# Reading a Greasy Helix: A Minibinder on a Bacteroidota Thiol-Disulfide Oxidoreductase

## The starting design and how it sits

The target was a thiol-disulfide oxidoreductase from Bacteroidota, possibly one domain of it. Proteins of this class make, break or rearrange disulfide bonds.

Target sequence: MKFIRKHLFTLLFLTIFGLLLYPPTGVPIKAFVQRLLMISPGVLDESERVMLSDYNWTLSEVDGGTKNFSDSHNKVCIVNLWATWCPPCVAELPSMQRLYNRYGDRVDFYFVSAEDPGTVQRFLQKKNYELPVYIEVERPPAEMQVTTIPTTFLIDKNGRILIQKTGAAKWDSEKVRALLDSLLQ

The binder was a 64-residue minibinder with three helices.

Starting design: MDYEKLQALMIEMLFLLAIDASPEEYKELAKKFKKYIKENEDELDEEEKKLLYFMIMVMEMYAQ

Computed backbone of the complex, before any changes:
């Protein structure tokens, strides 16, 4: 039945095409596909590692409090710049949740979004994420100012950026865990 | 007409959408669609041409 098969293909194509373009269905579908393709982030070569010049960065908590990044002086920290509408950002959140579950008591995590707090809050509740999320209310330190999300910075106790990864990555990899274990000794 | 080649191009478009492909990848796929239309112009009906040109327009929007 060539006629039925031709129309079936066209119907399936248009359905999938529409689902990908409509953000409430498109973001989860794209995140799922992109998650299958993620790999471990790379560690920066020594010559590419920069030092944070300033930790003074005020963030808003989702429930109305404030946080300053200076609380993370002399601590290993991970800063993730993201948004709920960003499929690669969403793609890496499960691996970030697993990394946070393992290291959250020894590493300071910052999941920073420029979105309205209500939007971020509804997303976290719907997806059952338990991550320390903050709202951007001022520009980050100069060394963390980027134009593309997701971007994640892994920073050692001395303020040296050891990982700067743009795009989705597998954050609960053996490579990342080994690095964190080394930094926490 | 080579419907399998056309279907493969359409599936490639869905994949590029799913992975948030680069502007250059969309540009290259749009070129493949234009070549297919040129090579099959006499065998494509008006509705098929309209759909293919719409898909090219979408790819060119993402190629910016």

Every structure and every verdict on binding below was computed, not measured in a laboratory.

The site was helical and mostly greasy. The target's F9, F13, I16, F17, L20 and L21 offered hydrophobic side chains, with R5 and K6 near one end and K30, V33, Q34, L37, P87 and P88 near the other. In the starting model, binder helix 1 lay along this surface through Q7, M10, I11, M13, L14, L17 and A18. Helix 3 added F54, M55, V58 and Y62. Two acidic residues met lysines: D20, in the loop after helix 1, paired with K30, and E48 paired with K6. This design was the first template.

## The centre of helix 1 and its neighbour, helix 3

The first mutant combined I to Y at position 11, L to A at position 14 and F to W at position 54. In the template, I11 touched the target's F9, L14 sat among F13, I16, F17 and L20, and F54 met F17. The predicted effect was strongly negative, and the template stayed. The model gave no dependable placement for the new side chains. Alanine's small size probably left space where leucine had filled the greasy centre, though the three replacements cannot be separated.

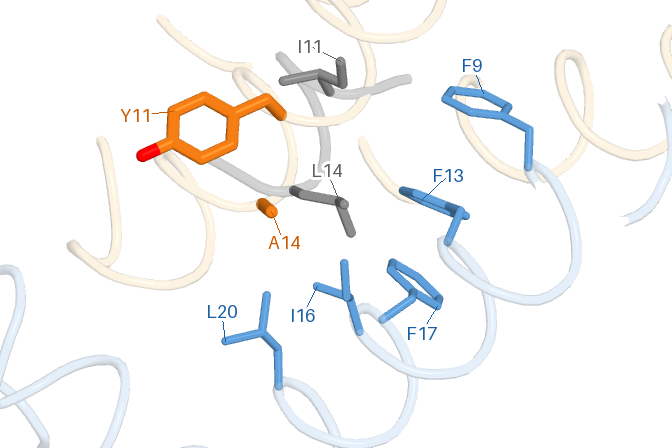
Close-up of L14A and I11Y near the target's F9, F13, I16, F17 and L20, with the old side chains gray, the new ones orange and the target's residues blue. Here and below, any dashes link polar atoms that lie close in one sampled model; some don't hold up in repeat predictions, and the text doesn't count them.

The next mutant carried L to I at position 14, F to W at position 54 and V to L at position 58. Both F54 and V58 rested on the target's F17. This set was predicted to be strongly deleterious, so the template was unchanged. I14 kept all of leucine's neighbours and L58 still met F17, but W54 held no steady contact. The larger tryptophan may have fitted poorly there.

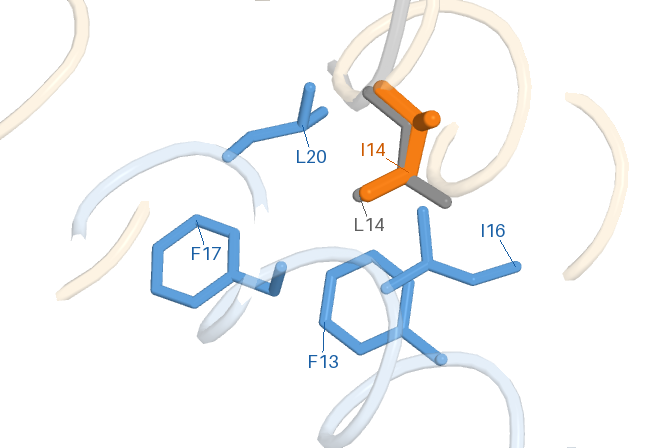
Close-up of L14I beside the target's F13, I16, F17 and L20.

## From one end of helix 1 to the other

Another mutant joined Y to E at position 3, Q to I at position 7 and L to W at position 17. Y3 had only grazed the target's K6, Q7 had covered F9, and L17 had touched F17, L20 and L21. The prediction was heavily negative, and the template was kept. No new contacts could be read with trust. Tryptophan's bulk at position 17 is one plausible difficulty.

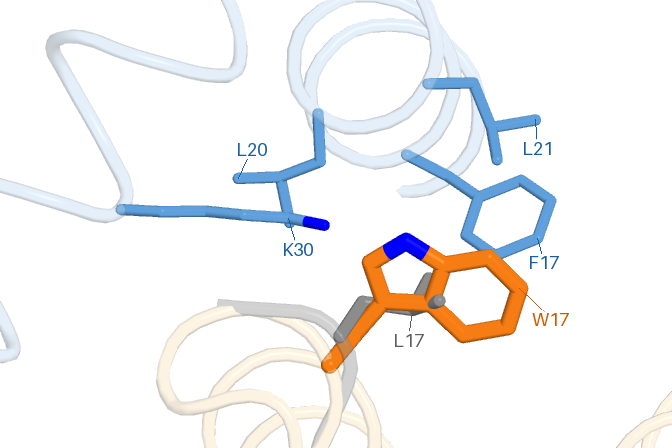
Close-up of L17W near the target's F17, L20, L21 and K30.

The following mutant had I to M at position 19, M to E at position 55 and Y to D at position 62. I19 had made slight contact with the target's V33, Q34 and L37, M55 had covered F13, and Y62 had leaned on L21. Together these were predicted to be strongly deleterious, and none was carried forward. The modelled placement was unreliable. Two new acids opposite greasy F13 and L21 may explain the loss.

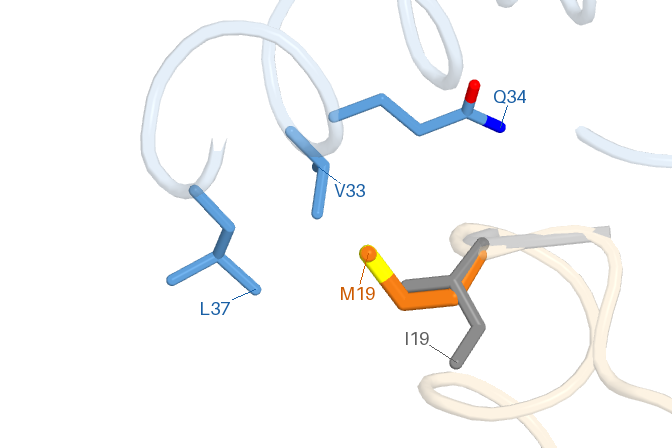
Close-up of I19M near the target's V33, Q34 and L37.

Four replacements came next: Y to E at position 3, M to I at position 10, I to A at position 19 and D to N at position 20. M10 had touched the target's F9 and F13, while D20 had formed a salt bridge with K30 and a hydrogen bond with Q34. Y3 and I19 had made only the slight contacts already described. The predicted effect was strongly negative, leaving the template in place. The pose was again unresolved. Asparagine has no charge to offer K30, which may have contributed.

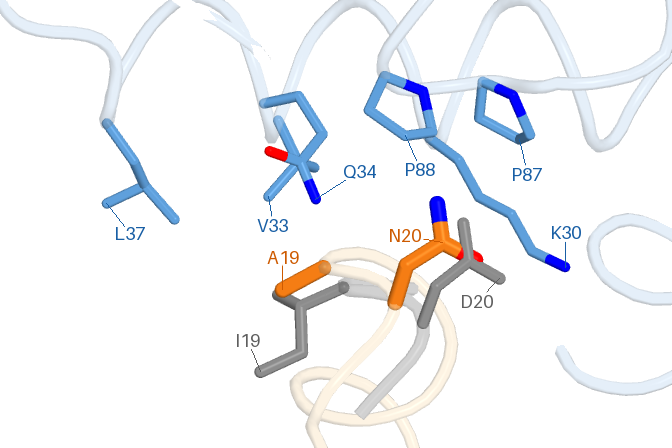
Close-up of D20N and I19A near the target's K30, V33, Q34, L37, P87 and P88.

The next mutant had M to F at position 10, M to Q at position 13, L to F at position 14 and F to I at position 15. M13 had met the target's F17, and F15 had no steady contact; M10 and L14 held their usual greasy neighbours. The set was predicted to be strongly deleterious and was dropped. With no trustworthy pose, the cause stayed open, but polar glutamine was probably a poor partner for F17.

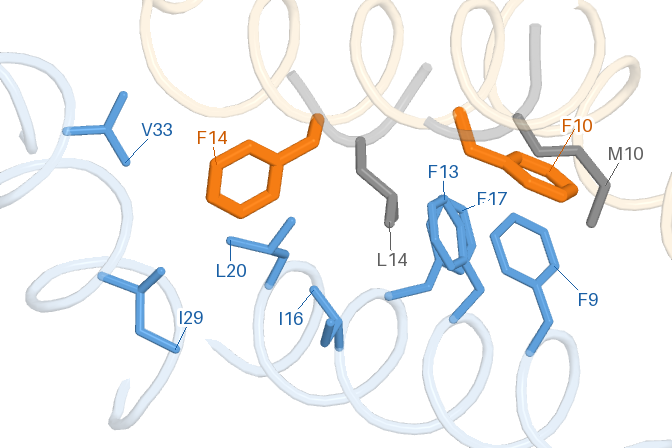
Close-up of L14F and M10F near the target's F9, F13, I16, F17, L20, I29 and V33.

## The loop at position 20 and helix 3 at position 58

Here E to M at position 4, D to E at position 20 and V to F at position 58 were combined. E4 had no steady contact, D20 bound K30 and Q34, and V58 touched F17. The mutant was predicted to be beneficial, and all three replacements entered the new template. E20 rested on the target's K30 and P87 and kept the hydrogen bond with Q34. F58 met both F17 and L21. Elsewhere D45 gained a salt bridge with K6, E48 also came to rest on K6, and the binder's L14 lost touch with L20. The larger side chains at positions 20 and 58 likely allowed the broader contact, but their separate shares are unknown.

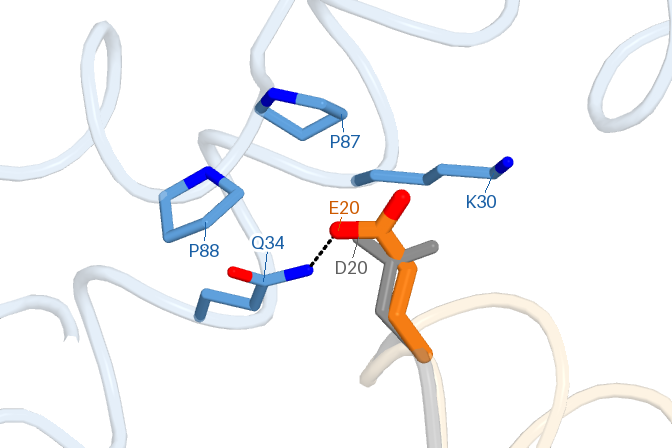
Close-up of D20E near the target's K30, Q34, P87 and P88.

Against that template, one mutant brought F to Y at position 15, E to I at position 20, F to W at position 58 and Y to S at position 62. F15 now touched the target's L37, while Y62 only brushed L21. The predicted effect was strongly negative, and the template held. I20 still covered K30, Q34, P87 and P88, but the hydrogen bond with Q34 was gone, as was A18's backbone hydrogen bond to Q34. W58 kept F17 but lost L21, and neither Y15 nor S62 had steady contact. Isoleucine could not answer K30's charge, a likely part of the cost.

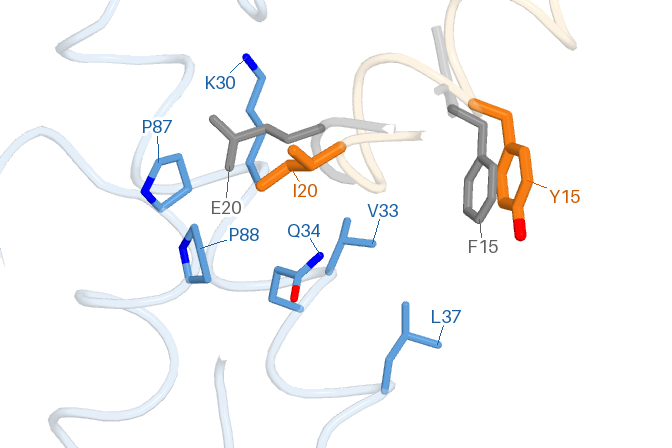
Close-up of E20I and F15Y near the target's K30, V33, Q34, L37, P87 and P88.

The next mutant repeated F to Y at position 15 and F to W at position 58, adding L to R at position 17 and L to F at position 51. L17 sat against the target's F17, L20 and L21; L51 only skimmed T10 and the target's L14. The combination was predicted to be strongly deleterious, and the template remained. Its pose was not dependable. A charged arginine among greasy residues is a reasonable suspect.

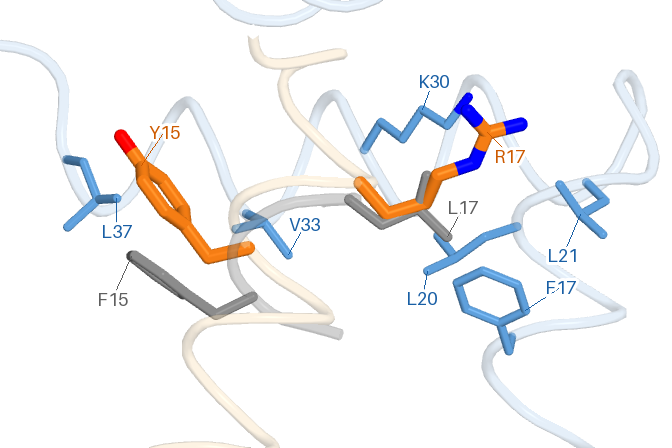
Close-up of L17R and F15Y near the target's F17, L20, L21, K30, V33 and L37.

Then came M to I at position 10, E to Q at position 20, E to A at position 47 and F to M at position 54. M10 touched F9 and F13, E20 held K30, P87 and Q34, F54 met F17, and E47 had no steady contact. The prediction was strongly negative, so nothing was adopted. New contacts could not be assigned. Glutamine is close to glutamate in size but uncharged, so a weaker match to K30 may have played a part.

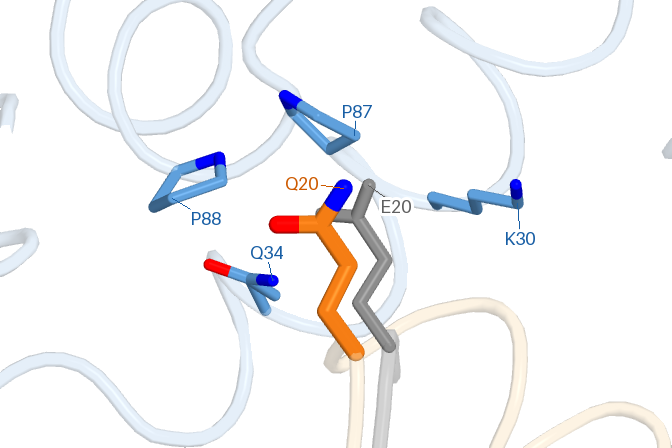
Close-up of E20Q near the target's K30, Q34, P87 and P88.

## Helix 1 between R5 and L21

This mutant joined Q to E at position 7, M to Q at position 10, L to I at position 17 and Y to Q at position 62. Q7 covered the target's F9, M10 met F9 and F13, L17 reached F17, L20 and L21, and Y62 barely met L21. The predicted effect was positive, and all four replacements were carried into the template. E7 gained a salt bridge with R5 while staying on F9, and Q10 kept both phenylalanines. I17 held F17 and L20 but gave up L21, Q62 had no steady contact, and the binder's L14 regained L20. The opposite charges of E7 and R5 offer a likely reason, though not an isolated one.

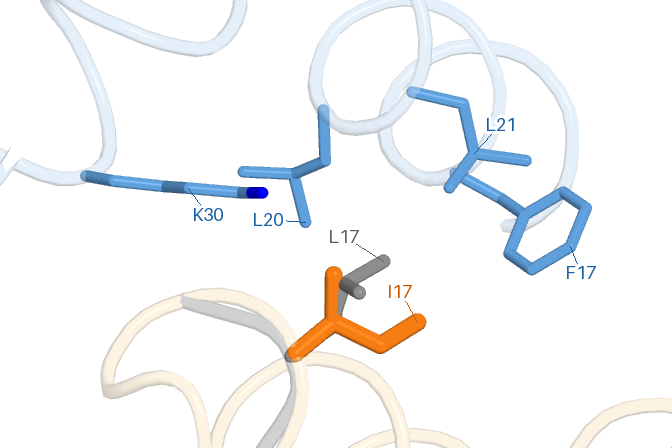
Close-up of L17I near the target's F17, L20, L21 and K30.

Next, I to A at position 11, E to D at position 20, K to R at position 34 and K to E at position 50 were tested. I11 lay on F9 and E20 held K30, P87 and Q34; neither K34 nor K50 had steady contact. The mutant was predicted to be deleterious, and the template stood. D20 restored the salt bridge with K30 and kept Q34 but lost P87, while A11 lost F9. Alanine's smaller side chain probably accounts for that last loss.

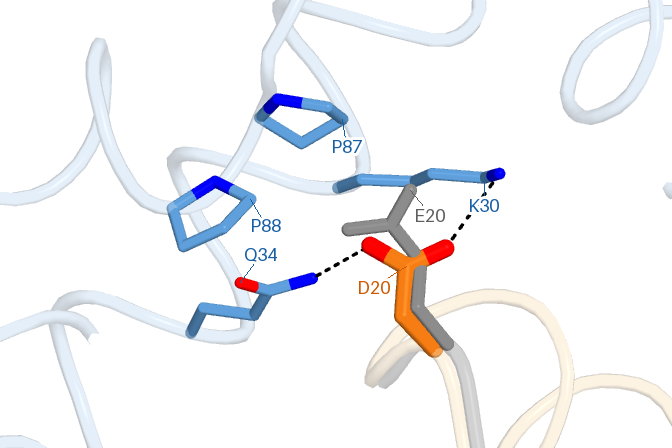
Close-up of E20D near the target's K30, Q34, P87 and P88.

Another mutant had E to D at position 7, M to F at position 13 and F to K at position 15. E7 paired with R5 and covered F9, M13 touched F17, and F15 lightly met V33 and L37. These were predicted to be deleterious together, and the template was retained. D7 kept F9 but lost the salt bridge, perhaps because aspartate is shorter. F13 of the binder touched the target's F13 and F17, while K15 had no steady contact.

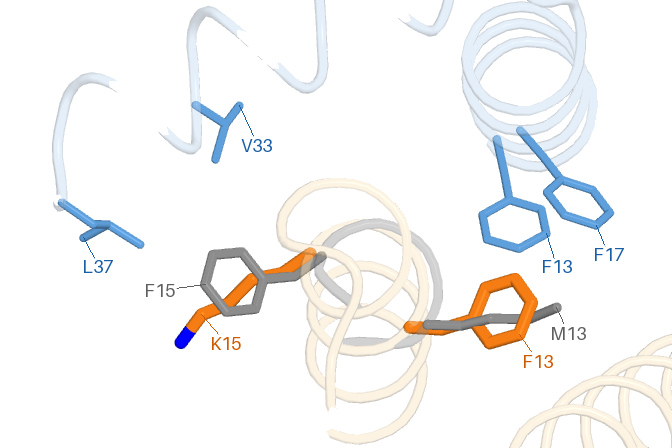
Close-up of M13F and F15K near the target's F13, F17, V33 and L37.

## The greasy core and the edges around it

One mutant placed N for M at position 13, Q for L at position 14, L for E at position 20 and M for F at position 54. The old residues met, in turn, F17; the F13, I16, F17 and L20 cluster; K30, P87 and Q34; and F17 again. The predicted effect was strongly negative, and the template was unaltered. No reliable pose emerged. Polar side chains at positions 13 and 14 probably suited the greasy surroundings badly.

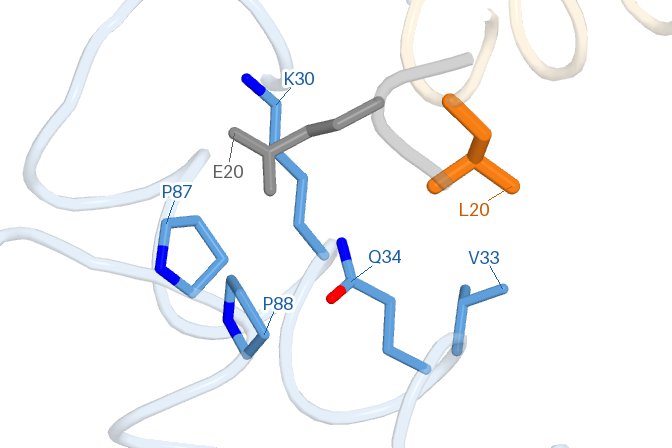
Close-up of E20L, laid onto the earlier design's pose, near the target's K30, V33, Q34, P87 and P88.

The next carried Q to M at position 10, L to W at position 14, E to M at position 20 and E to W at position 48. Q10 covered F9 and F13, L14 filled the central cluster, E20 held K30, P87 and Q34, and E48 formed a salt bridge with K6. The mutant was predicted to be strongly deleterious and was set aside. M10 kept its neighbours, but W14 exchanged F17 for the target's L12. M20 touched K30, P87 and P88 without the Q34 hydrogen bond, and W48 covered K6 and F9. I11 lost F9; A18's backbone hydrogen bond to Q34 disappeared while I19's backbone formed one, and L51 gained T10. Losing both acids opposite lysines is a likely part of the cost.

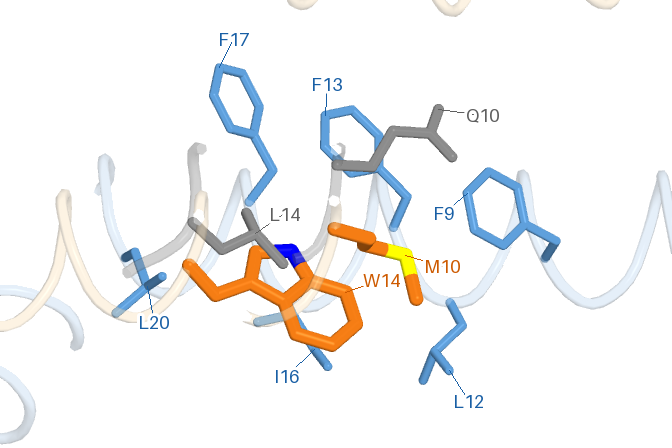
Close-up of L14W and Q10M near the target's F9, L12, F13, I16, F17 and L20.

A further mutant had K to R at position 32, K to G at position 50, L to F at position 51 and Q to M at position 62. Only L51 had any contact, a faint one with T10 and the target's L14. The set was predicted to be neutral, so the template was kept. F51 reached F13 and L14 of the target, while the other three still had no steady contact. The added aromatic contact brought no visible gain, and the contacts do not say why.

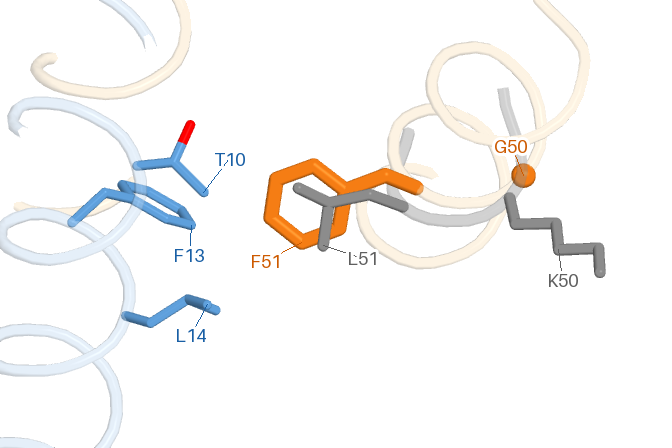
Close-up of L51F and K50G near the target's T10, F13 and L14.

Finally, Q to G at position 10, L to G at position 14, I to V at position 17 and F to Y at position 58 were combined. Q10 covered F9 and F13, L14 filled the central cluster, I17 met F17 and L20, and F58 met F17 and L21. The prediction was strongly negative, and the template was not replaced. The pose was unreliable. Glycine has no side chain to fill the space left at positions 10 and 14, a probable weakness.

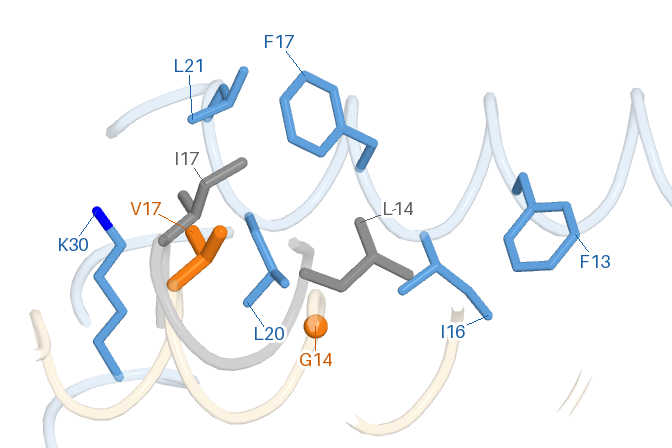
Close-up of I17V and L14G near the target's F13, I16, F17, L20, L21 and K30.

## The complete interface

The best design was therefore the template formed when E7, Q10, I17 and Q62 joined M4, E20 and F58. It was predicted to be far better than the starting design.

Best design: MDYMKLEALQIEMLFLIAIEASPEEYKELAKKFKKYIKENEDELDEEEKKLLYFMIMFMEMQAQ

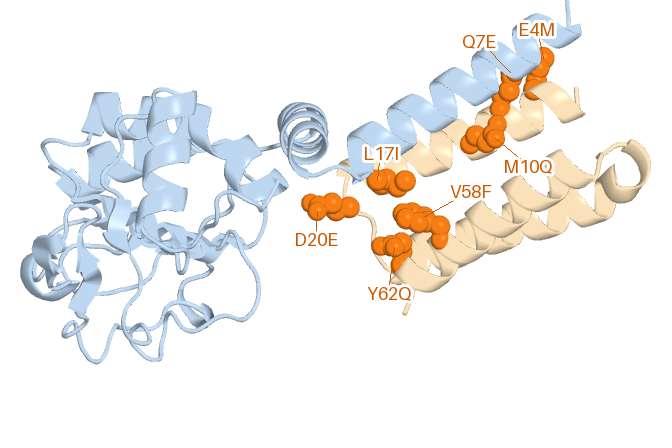
The whole complex, with the target pale blue, the binder pale orange and the side chains that differ from the start shown as orange spheres.

## What this target wants from a binder

The predictions favor a greasy helix 1 with charges at its edges. Position 14 is the centre: leucine fits among F13, I16, F17 and L20, and every mutant that changed it fared much worse, although always with other replacements. Isoleucine at position 11 and methionine at position 13 also belong to the favored surface. Position 17 accepts leucine or isoleucine; mutants with tryptophan, arginine or valine there did poorly, again in company.

Position 10 is less simple. Glutamine appeared in the best design while still touching F9 and F13, so a polar residue is not always unwelcome beside phenylalanine. That tolerance should not be assumed at positions 13 and 14.

On helix 3, the predictions favor phenylalanine at positions 54 and 58, facing F17, with methionine at position 55 against F13. Tryptophan at 54 or 58 appeared only in mutants predicted to be much worse. Position 62 seems more permissive, since glutamine and methionine were both tolerated in the best design's setting.

Acids suit the basic edges: glutamate at position 7 for R5, at 48 for K6 and at 20 for K30. Glutamate at 20 also reaches P87 and keeps Q34, and uncharged replacements there always came in losing sets. The main things to avoid are lost bulk or new polarity at the centre, oversized aromatics in fitted positions, and lost acids opposite the target's basic residues. Because replacements were tested in groups, these are preferences to test singly, not settled rules.